Nanobody design against a Pirellulaceae transport-associated protein

The target is a transport-associated protein from Pirellulaceae, possibly a single domain of it: MHDVSAFASSVHQALSSSPHFPGRNLQVEGTDGRVVLKGIVGSYFHKQMAQEAVLRVDGVHDVENQLEVDWR

The starting nanobody, numbered sequentially along the chain like the target: QVQLQESGGGLVMTGGSLRLSCAVSGRTFSIEGLAWFRQAPGKEREFVSGMWLEDGTTYSADSVKDRFTISRDKTKNTVYLQMNSLKPEDTAVYYCAAVIEEEVDDEGEYPDEEYWGQGTQVTVSS

Backbone model:
Amino acid sequence: MHDVSAFASSVHQALSSSPHFPGRNLQVEGTDGRVVLKGIVGSYFHKQMAQEAVLRVDGVHDVENQLEVDWR
Amino acid sequence: QVQLQESGGGLVMTGGSLRLSCAVSGRTFSIEGLAWFRQAPGKEREFVSGMWLEDGTTYSADSVKDRFTISRDKTKNTVYLQMNSLKPEDTAVYYCAAVIEEEVDDEGEYPDEEYWGQGTQVTVSS
């Protein structure tokens, strides 16, 4: 079950509009500056860069990175 | 195919500096990003610093962002990690990684291609 808030939606929008994460199906949960990232990415590089991009969004202070790397 | 070769590791005292190099060869025109990761004994591999090549945007993990700097020599296909103010907790094998993003087709996205170097040992002693 996902808790979607105005905060989580704004973080999701920042990721979705980034030229580095186009069209990826990423899920964002959280409130009060804490974000949980979920979904599937194609590399460890993308997993970690998504986390760092989220940390740059105003109001984000902590990120729990639950993204899974596709195992090809 | 992309090949990555790290160099520059070694033994250094607390407070010292090292510069790691990663020479990238092969299908280099397709590379979207370059990064450094590290893995200490008994721990999971962790992100250190990364760069998107197209616009030069860089990120670094909070634990190193005021001490380590990622940079690139565009003419040599080489990425660097300048490590200053080293601490014993920085002791690890450092890996260079490159990612090539596959284009999305009508049937969906394909996994990105991700290549890793062999690693270079950095040991920081008291």

All structures and changes in binding described here are predicted, not measured.

The first round tries Glu114Lys, and the variant is expected to bind less well than the starting design. Glu114, in the binder's CDR3, lies against the target's Tyr44 and hydrogen-bonds to the backbone of Tyr44 and Phe45. A carboxylate can accept bonds from backbone amides and lysine cannot, which probably explains why no reliable complex emerges.

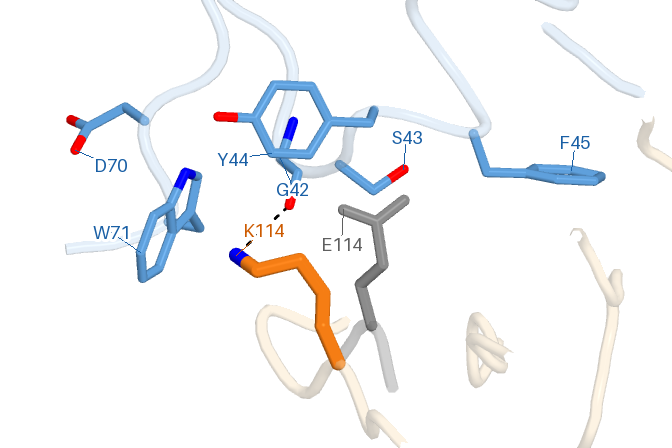
Glu114Lys near the target's Tyr44 and Phe45, with the old side chain gray, the new one orange and target residues blue. Only one of the repeated predictions is pictured each time, with dashes for its possible hydrogen bonds; the text follows the consensus of the predictions, so the two can differ.

Next comes Pro111Glu, which tightens the predicted grip and becomes the incumbent. The CDR3 proline only grazes the target's Gly42, and the glutamate finds no lasting partner. Meanwhile the binder's Thr58 loses its backbone hydrogen bond to the target's Arg56, and the binder's Asp62 comes near the target's like-charged Glu52. None of this explains the gain.

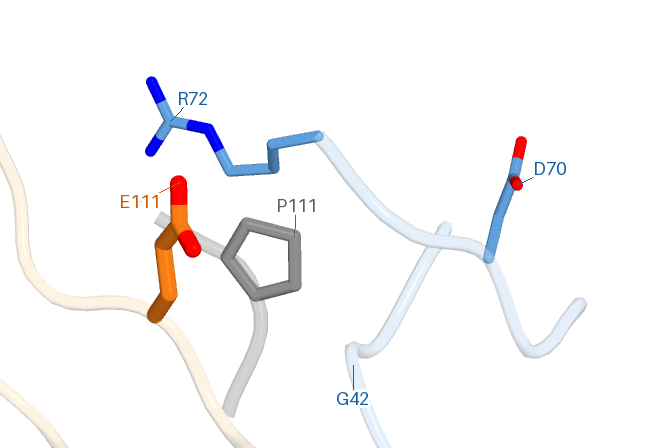
Pro111Glu with the target's Gly42, Asp70 and Arg72.

Glu114Arg makes the binder far worse in prediction, with no dependable docking. The glutamate rests against the target's Ser43 and Tyr44 while bonding to the backbone of Tyr44 and Phe45. Arginine, like lysine, is positive and donates hydrogen bonds where an acceptor seems to be needed.

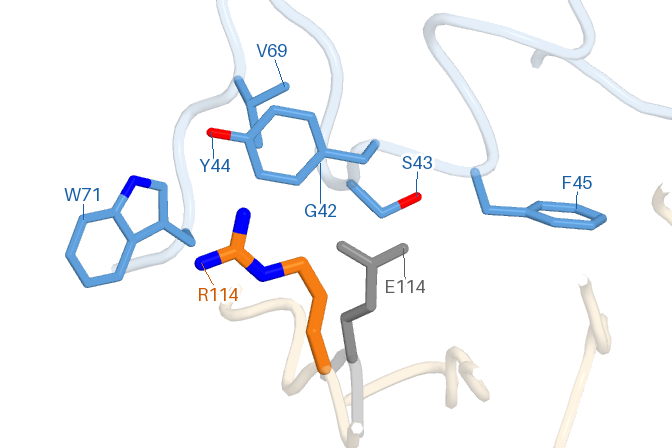
Glu114Arg beside the target's Ser43, Tyr44 and Phe45.

Gly50Leu is computed to be strongly unfavorable. Gly50, in the binder's CDR2, just brushes the target's Phe45 and Met49. Leucine would suit such greasy neighbors chemically, yet the variant cannot be placed with confidence, suggesting there is no room for it.

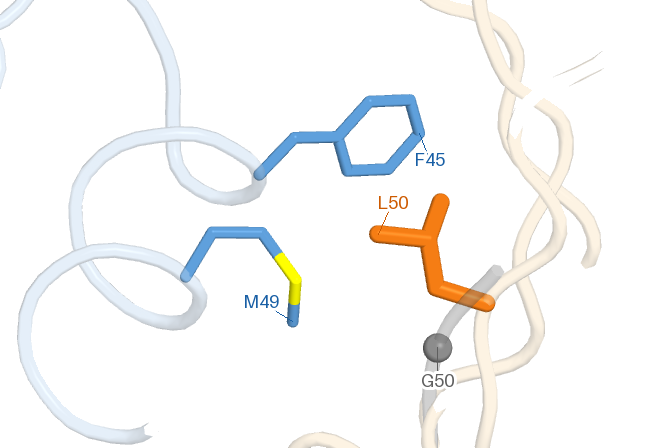
Gly50Leu with the target's Phe45 and Met49.

With Trp52Phe, the variant is expected to surpass the incumbent, and it takes over. The CDR2 tryptophan sits among the target's His20, Phe21, Phe45, His46 and Met49. Phenylalanine keeps all but His46, and the binder's Asp55 now leans against His20. The smaller ring plausibly fits this largely aromatic patch more comfortably.

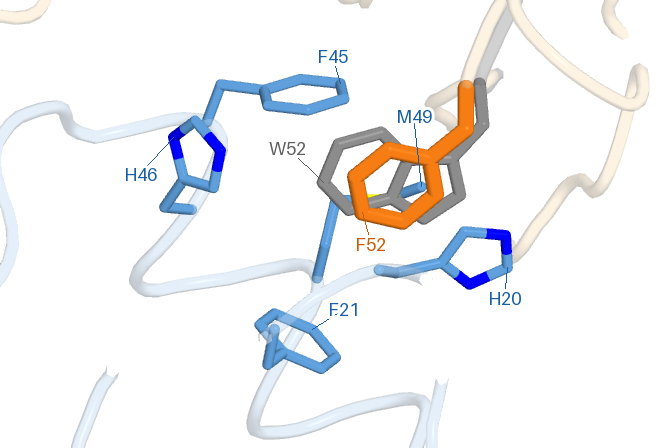
Trp52Phe among the target's His20, Phe21, Phe45, His46 and Met49.

Gly50Asn greatly loosens the modelled grip. The glycine's light contact with the target's Phe45 and Met49 gives way to an uncertain complex. Asparagine is polar where leucine is greasy, so their shared bulk is the likelier problem.

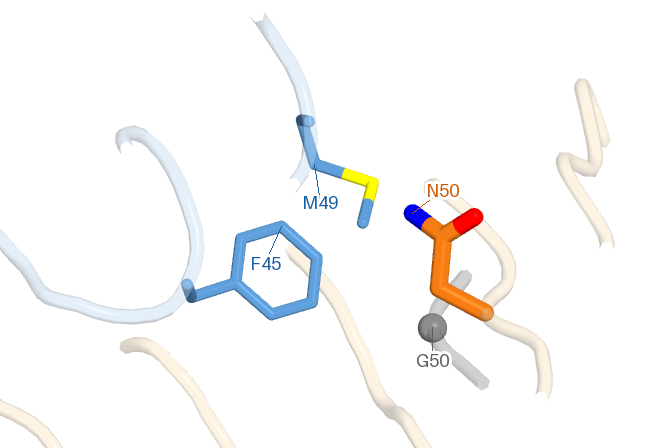
Gly50Asn with the target's Phe45 and Met49.

Tyr110Phe leaves predicted binding about the same, and the incumbent stays. This CDR3 tyrosine only skims the target's Pro22 and Gly23, and phenylalanine makes no persistent contact. The hydroxyl appears to contribute little.

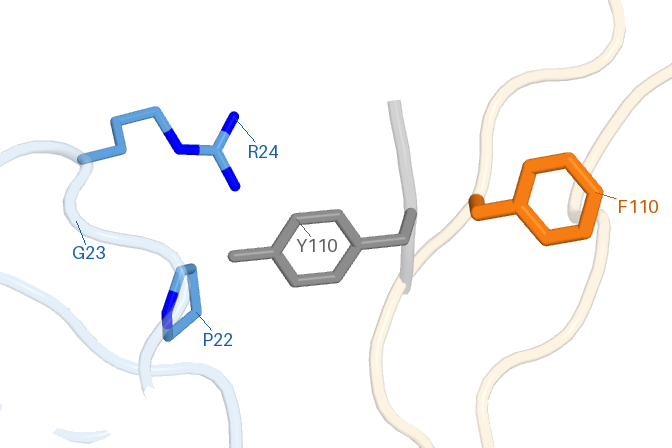
Tyr110Phe near the target's Pro22, Gly23 and Arg24.

Glu109Asp has essentially no computed effect. Neither acid at this CDR3 position holds on to the target. A salt bridge from the binder's Glu101 to the target's Arg24 disappears, apparently without cost.

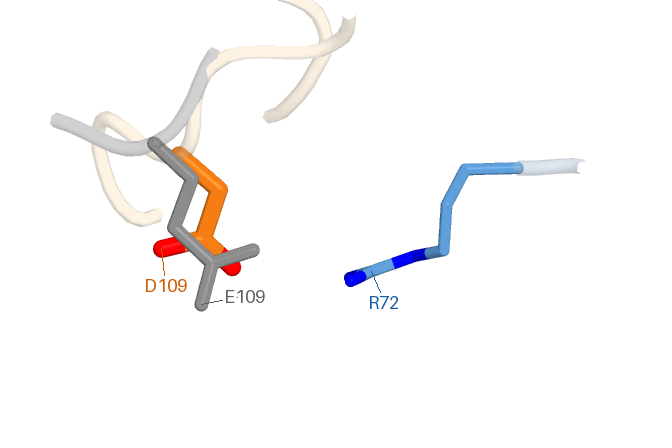
Glu109Asp with the target's Arg72.

Given Gly50Ala, the binder is expected to fall far short of the incumbent. The new methyl group does press against the target's Phe45 and Met49, but the binder's Phe52 loses the target's Phe21, and its Asp55 no longer leans on His20. Even the smallest addition seems to wedge the surfaces apart, and relief of the repulsion between the binder's Asp62 and the target's Glu52 does not compensate.

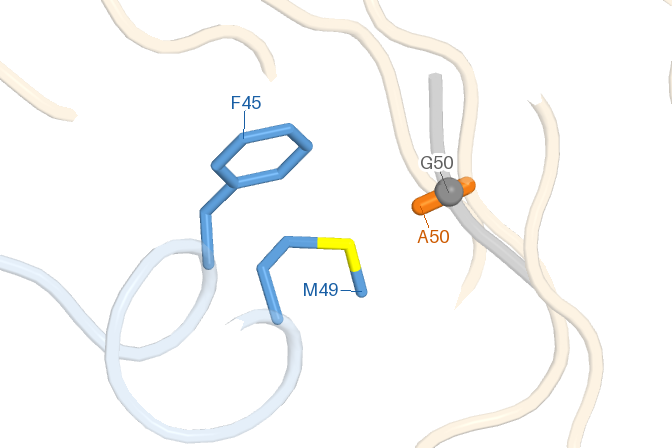
Gly50Ala with the target's Phe45 and Met49.

Tyr110Gln keeps the predicted grip much as it was. A glancing contact with the target's Pro22 and Gly23 becomes an equally light one with Arg24, so the aromatic ring looks dispensable too.

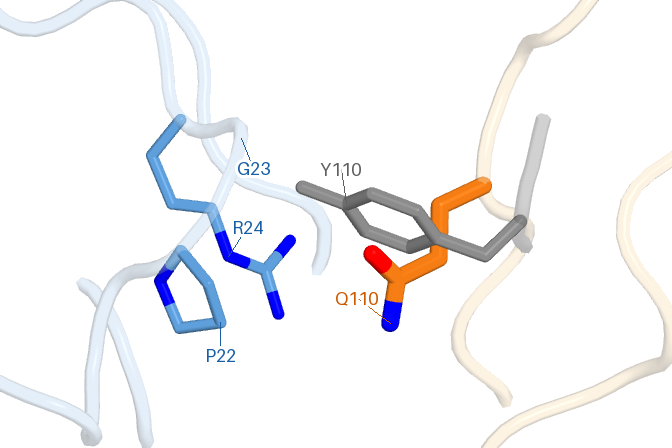
Tyr110Gln near the target's Pro22, Gly23 and Arg24.

Gly50Asp makes the modelled binding much worse, and no convincing arrangement is found. Where glycine lets the target's Phe45 and Met49 approach closely, aspartate presumably adds the cost of burying a charge to that of crowding.

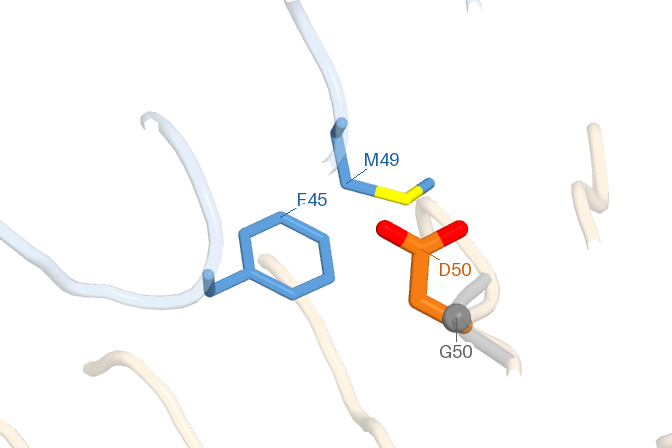
Gly50Asp, laid onto the earlier design's pose, with the target's Phe45 and Met49.

Glu32His is predicted to be roughly neutral. The CDR1 glutamate hydrogen-bonds to the target's His46, and histidine forms nothing stable in its place. The binder also loses the packing of Asp55 against the target's His20, and the salt bridges from Glu101 and Asp112 to the target's Arg24. These contacts appear to carry little weight.

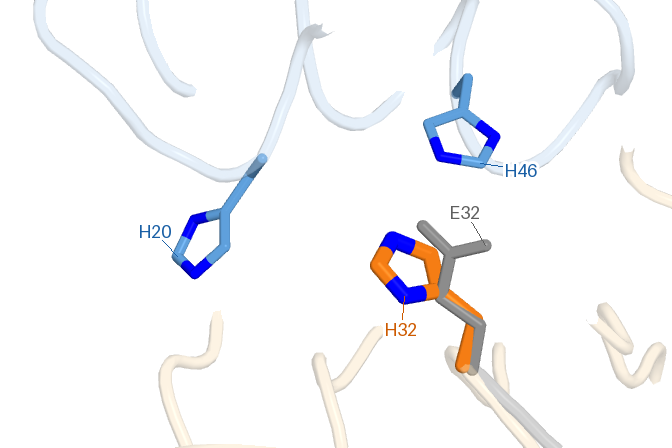
Glu32His near the target's His20 and His46.

With Phe52Gln, the variant is expected to trail the incumbent by a wide margin. Glutamine still reaches the target's His20, Phe45 and Met49, and even hydrogen-bonds to His20, but it loses Phe21. The binder's Asp55 and Thr57 stop packing against His20, and its framework Phe37 parts from the target's Gln48. A flexible amide seems a poor substitute for a flat, nonpolar ring.

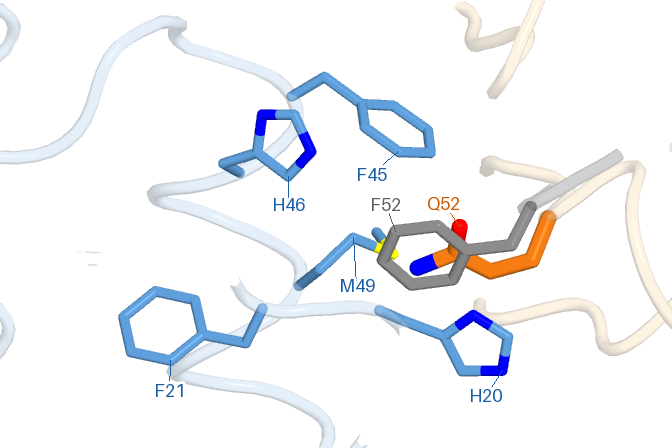
Phe52Gln among the target's His20, Phe21, Phe45, His46 and Met49.

Tyr110Thr leaves the computed grip about unchanged. Threonine gives up the faint contact with the target's Pro22 and Gly23, and the binder again does without Asp55 packing against the target's His20 or Glu101 pairing with its Arg24. Position 110 tolerates quite different side chains.

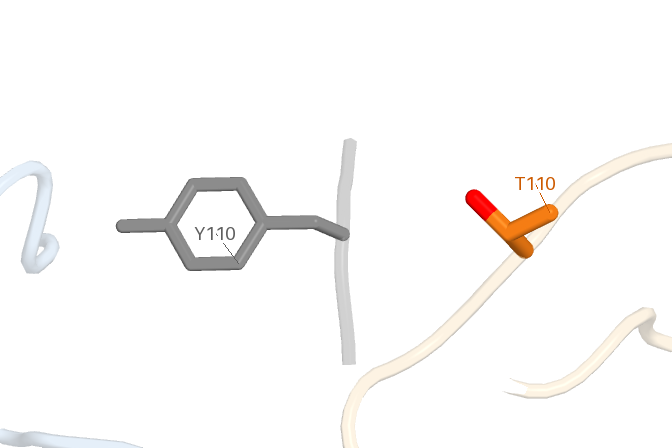
Tyr110Thr, with the old binder laid onto the new pose and no target residue close enough to draw.

Glu32Arg + Phe52Ile makes predicted binding far weaker. Arginine drops the hydrogen bond to the target's His46, and isoleucine touches only His20, abandoning Phe21, Phe45 and Met49. The binder's Asp55 and Thr57 also lose their hold on His20. Since Glu32His shed the His46 bond harmlessly, the missing ring is the likelier cause, though neither change is tested alone.

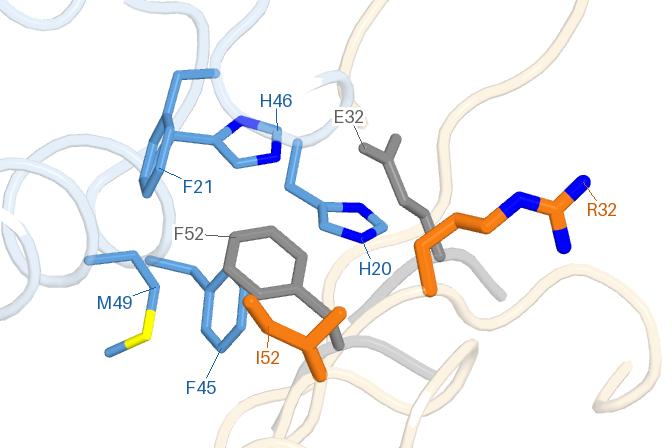
Glu32Arg + Phe52Ile with the target's His20, Phe21, Phe45, His46 and Met49.

Leu34His + Glu109Asn has little effect on modelled binding. At CDR1 position 34, histidine brushes the target's Phe45 just as leucine does, while position 109 still has no regular partner. The binder's Tyr110 settles against the target's Pro22 without evident benefit, and the incumbent stays.

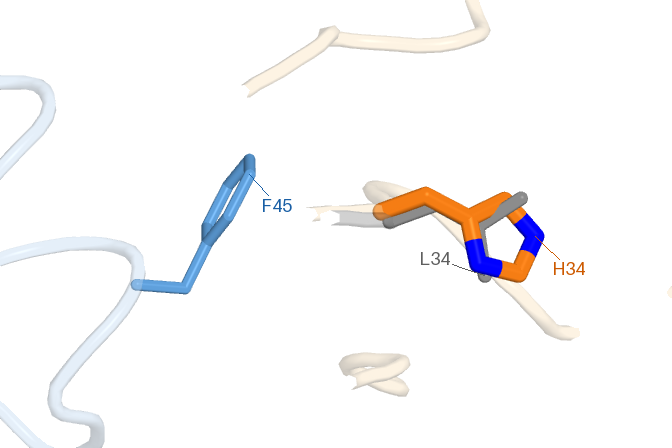
Leu34His with the target's Phe45.

Given Gly50Tyr, the variant is expected to bind far less well than the incumbent, and its placement is unresolved. A large ring presumably cannot fit beside the target's Phe45 and Met49, where even alanine is disruptive.

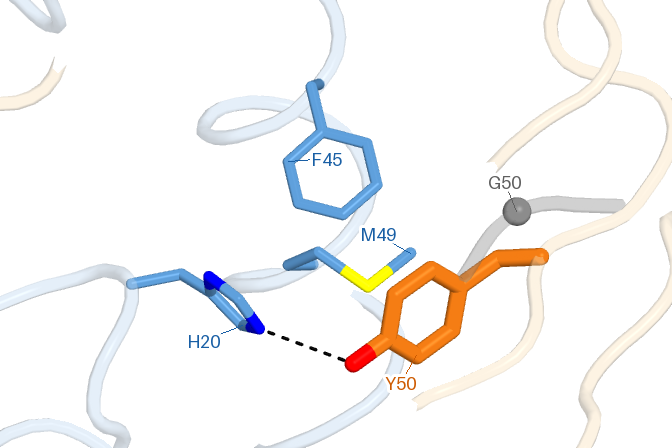
Gly50Tyr with the target's His20, Phe45 and Met49.

Glu103Ile + Asp112Glu, both in CDR3, tightens the predicted grip and becomes the incumbent. Position 103 has no sustained target contact before or after. Asp112 pairs with the target's Arg24 and lies against Gly42, whereas the glutamate does neither. The binder's Glu101 also loses its bridge to Arg24, and its Asp55 stops packing against the target's His20. The contacts do not account for the gain, and neither change can be credited alone.

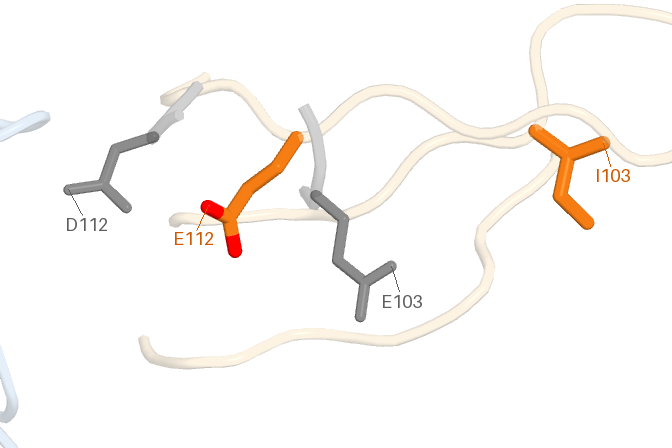
Glu103Ile + Asp112Glu, with the old binder laid onto the new pose and no target residue close enough to draw.

The best design overall carries Trp52Phe + Glu103Ile + Pro111Glu + Asp112Glu: QVQLQESGGGLVMTGGSLRLSCAVSGRTFSIEGLAWFRQAPGKEREFVSGMFLEDGTTYSADSVKDRFTISRDKTKNTVYLQMNSLKPEDTAVYYCAAVIEEIVDDEGEYEEEEYWGQGTQVTVSS

It is predicted to bind far better than the starting nanobody, with moderate confidence in the modelled interface.

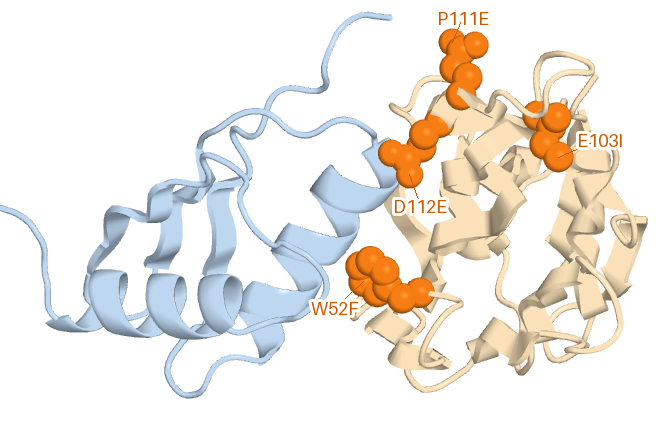
The final complex, with the target pale blue, the binder pale orange and side chains that differ from the start as orange spheres.

The predictions favor a binder that covers the target's helical face from Tyr44 to Arg56, and the neighboring His20 and Phe21, with aromatic and small nonpolar residues. The binder's framework Phe37 and Trp116 meet Tyr44, its Ala35 and Val99 meet Phe45, and its Phe47 and Tyr59 share Met49 and Glu52. Its Asp55 hydrogen-bonds to His20, and the backbone of its Thr58 to Arg56. These positions are never varied, so their importance is inferred from the structure alone.

The clearest predicted preferences are for glycine at binder position 50, leaving room for the target's Phe45 and Met49; an aromatic ring at 52, with phenylalanine ahead of tryptophan; and glutamate at 114 to accept hydrogen bonds from the backbone of the target's Tyr44 and Phe45. They argue against any side chain at 50, a non-aromatic residue at 52 and a positive charge at 114. Binder positions 109 and 110 look permissive, and neither the bond from its Glu32 nor the salt bridges to the target's Arg24 seem essential. The CDR3 changes at 103, 111 and 112 are favored as part of the final design, although none of the new residues keeps a stable contact with the target.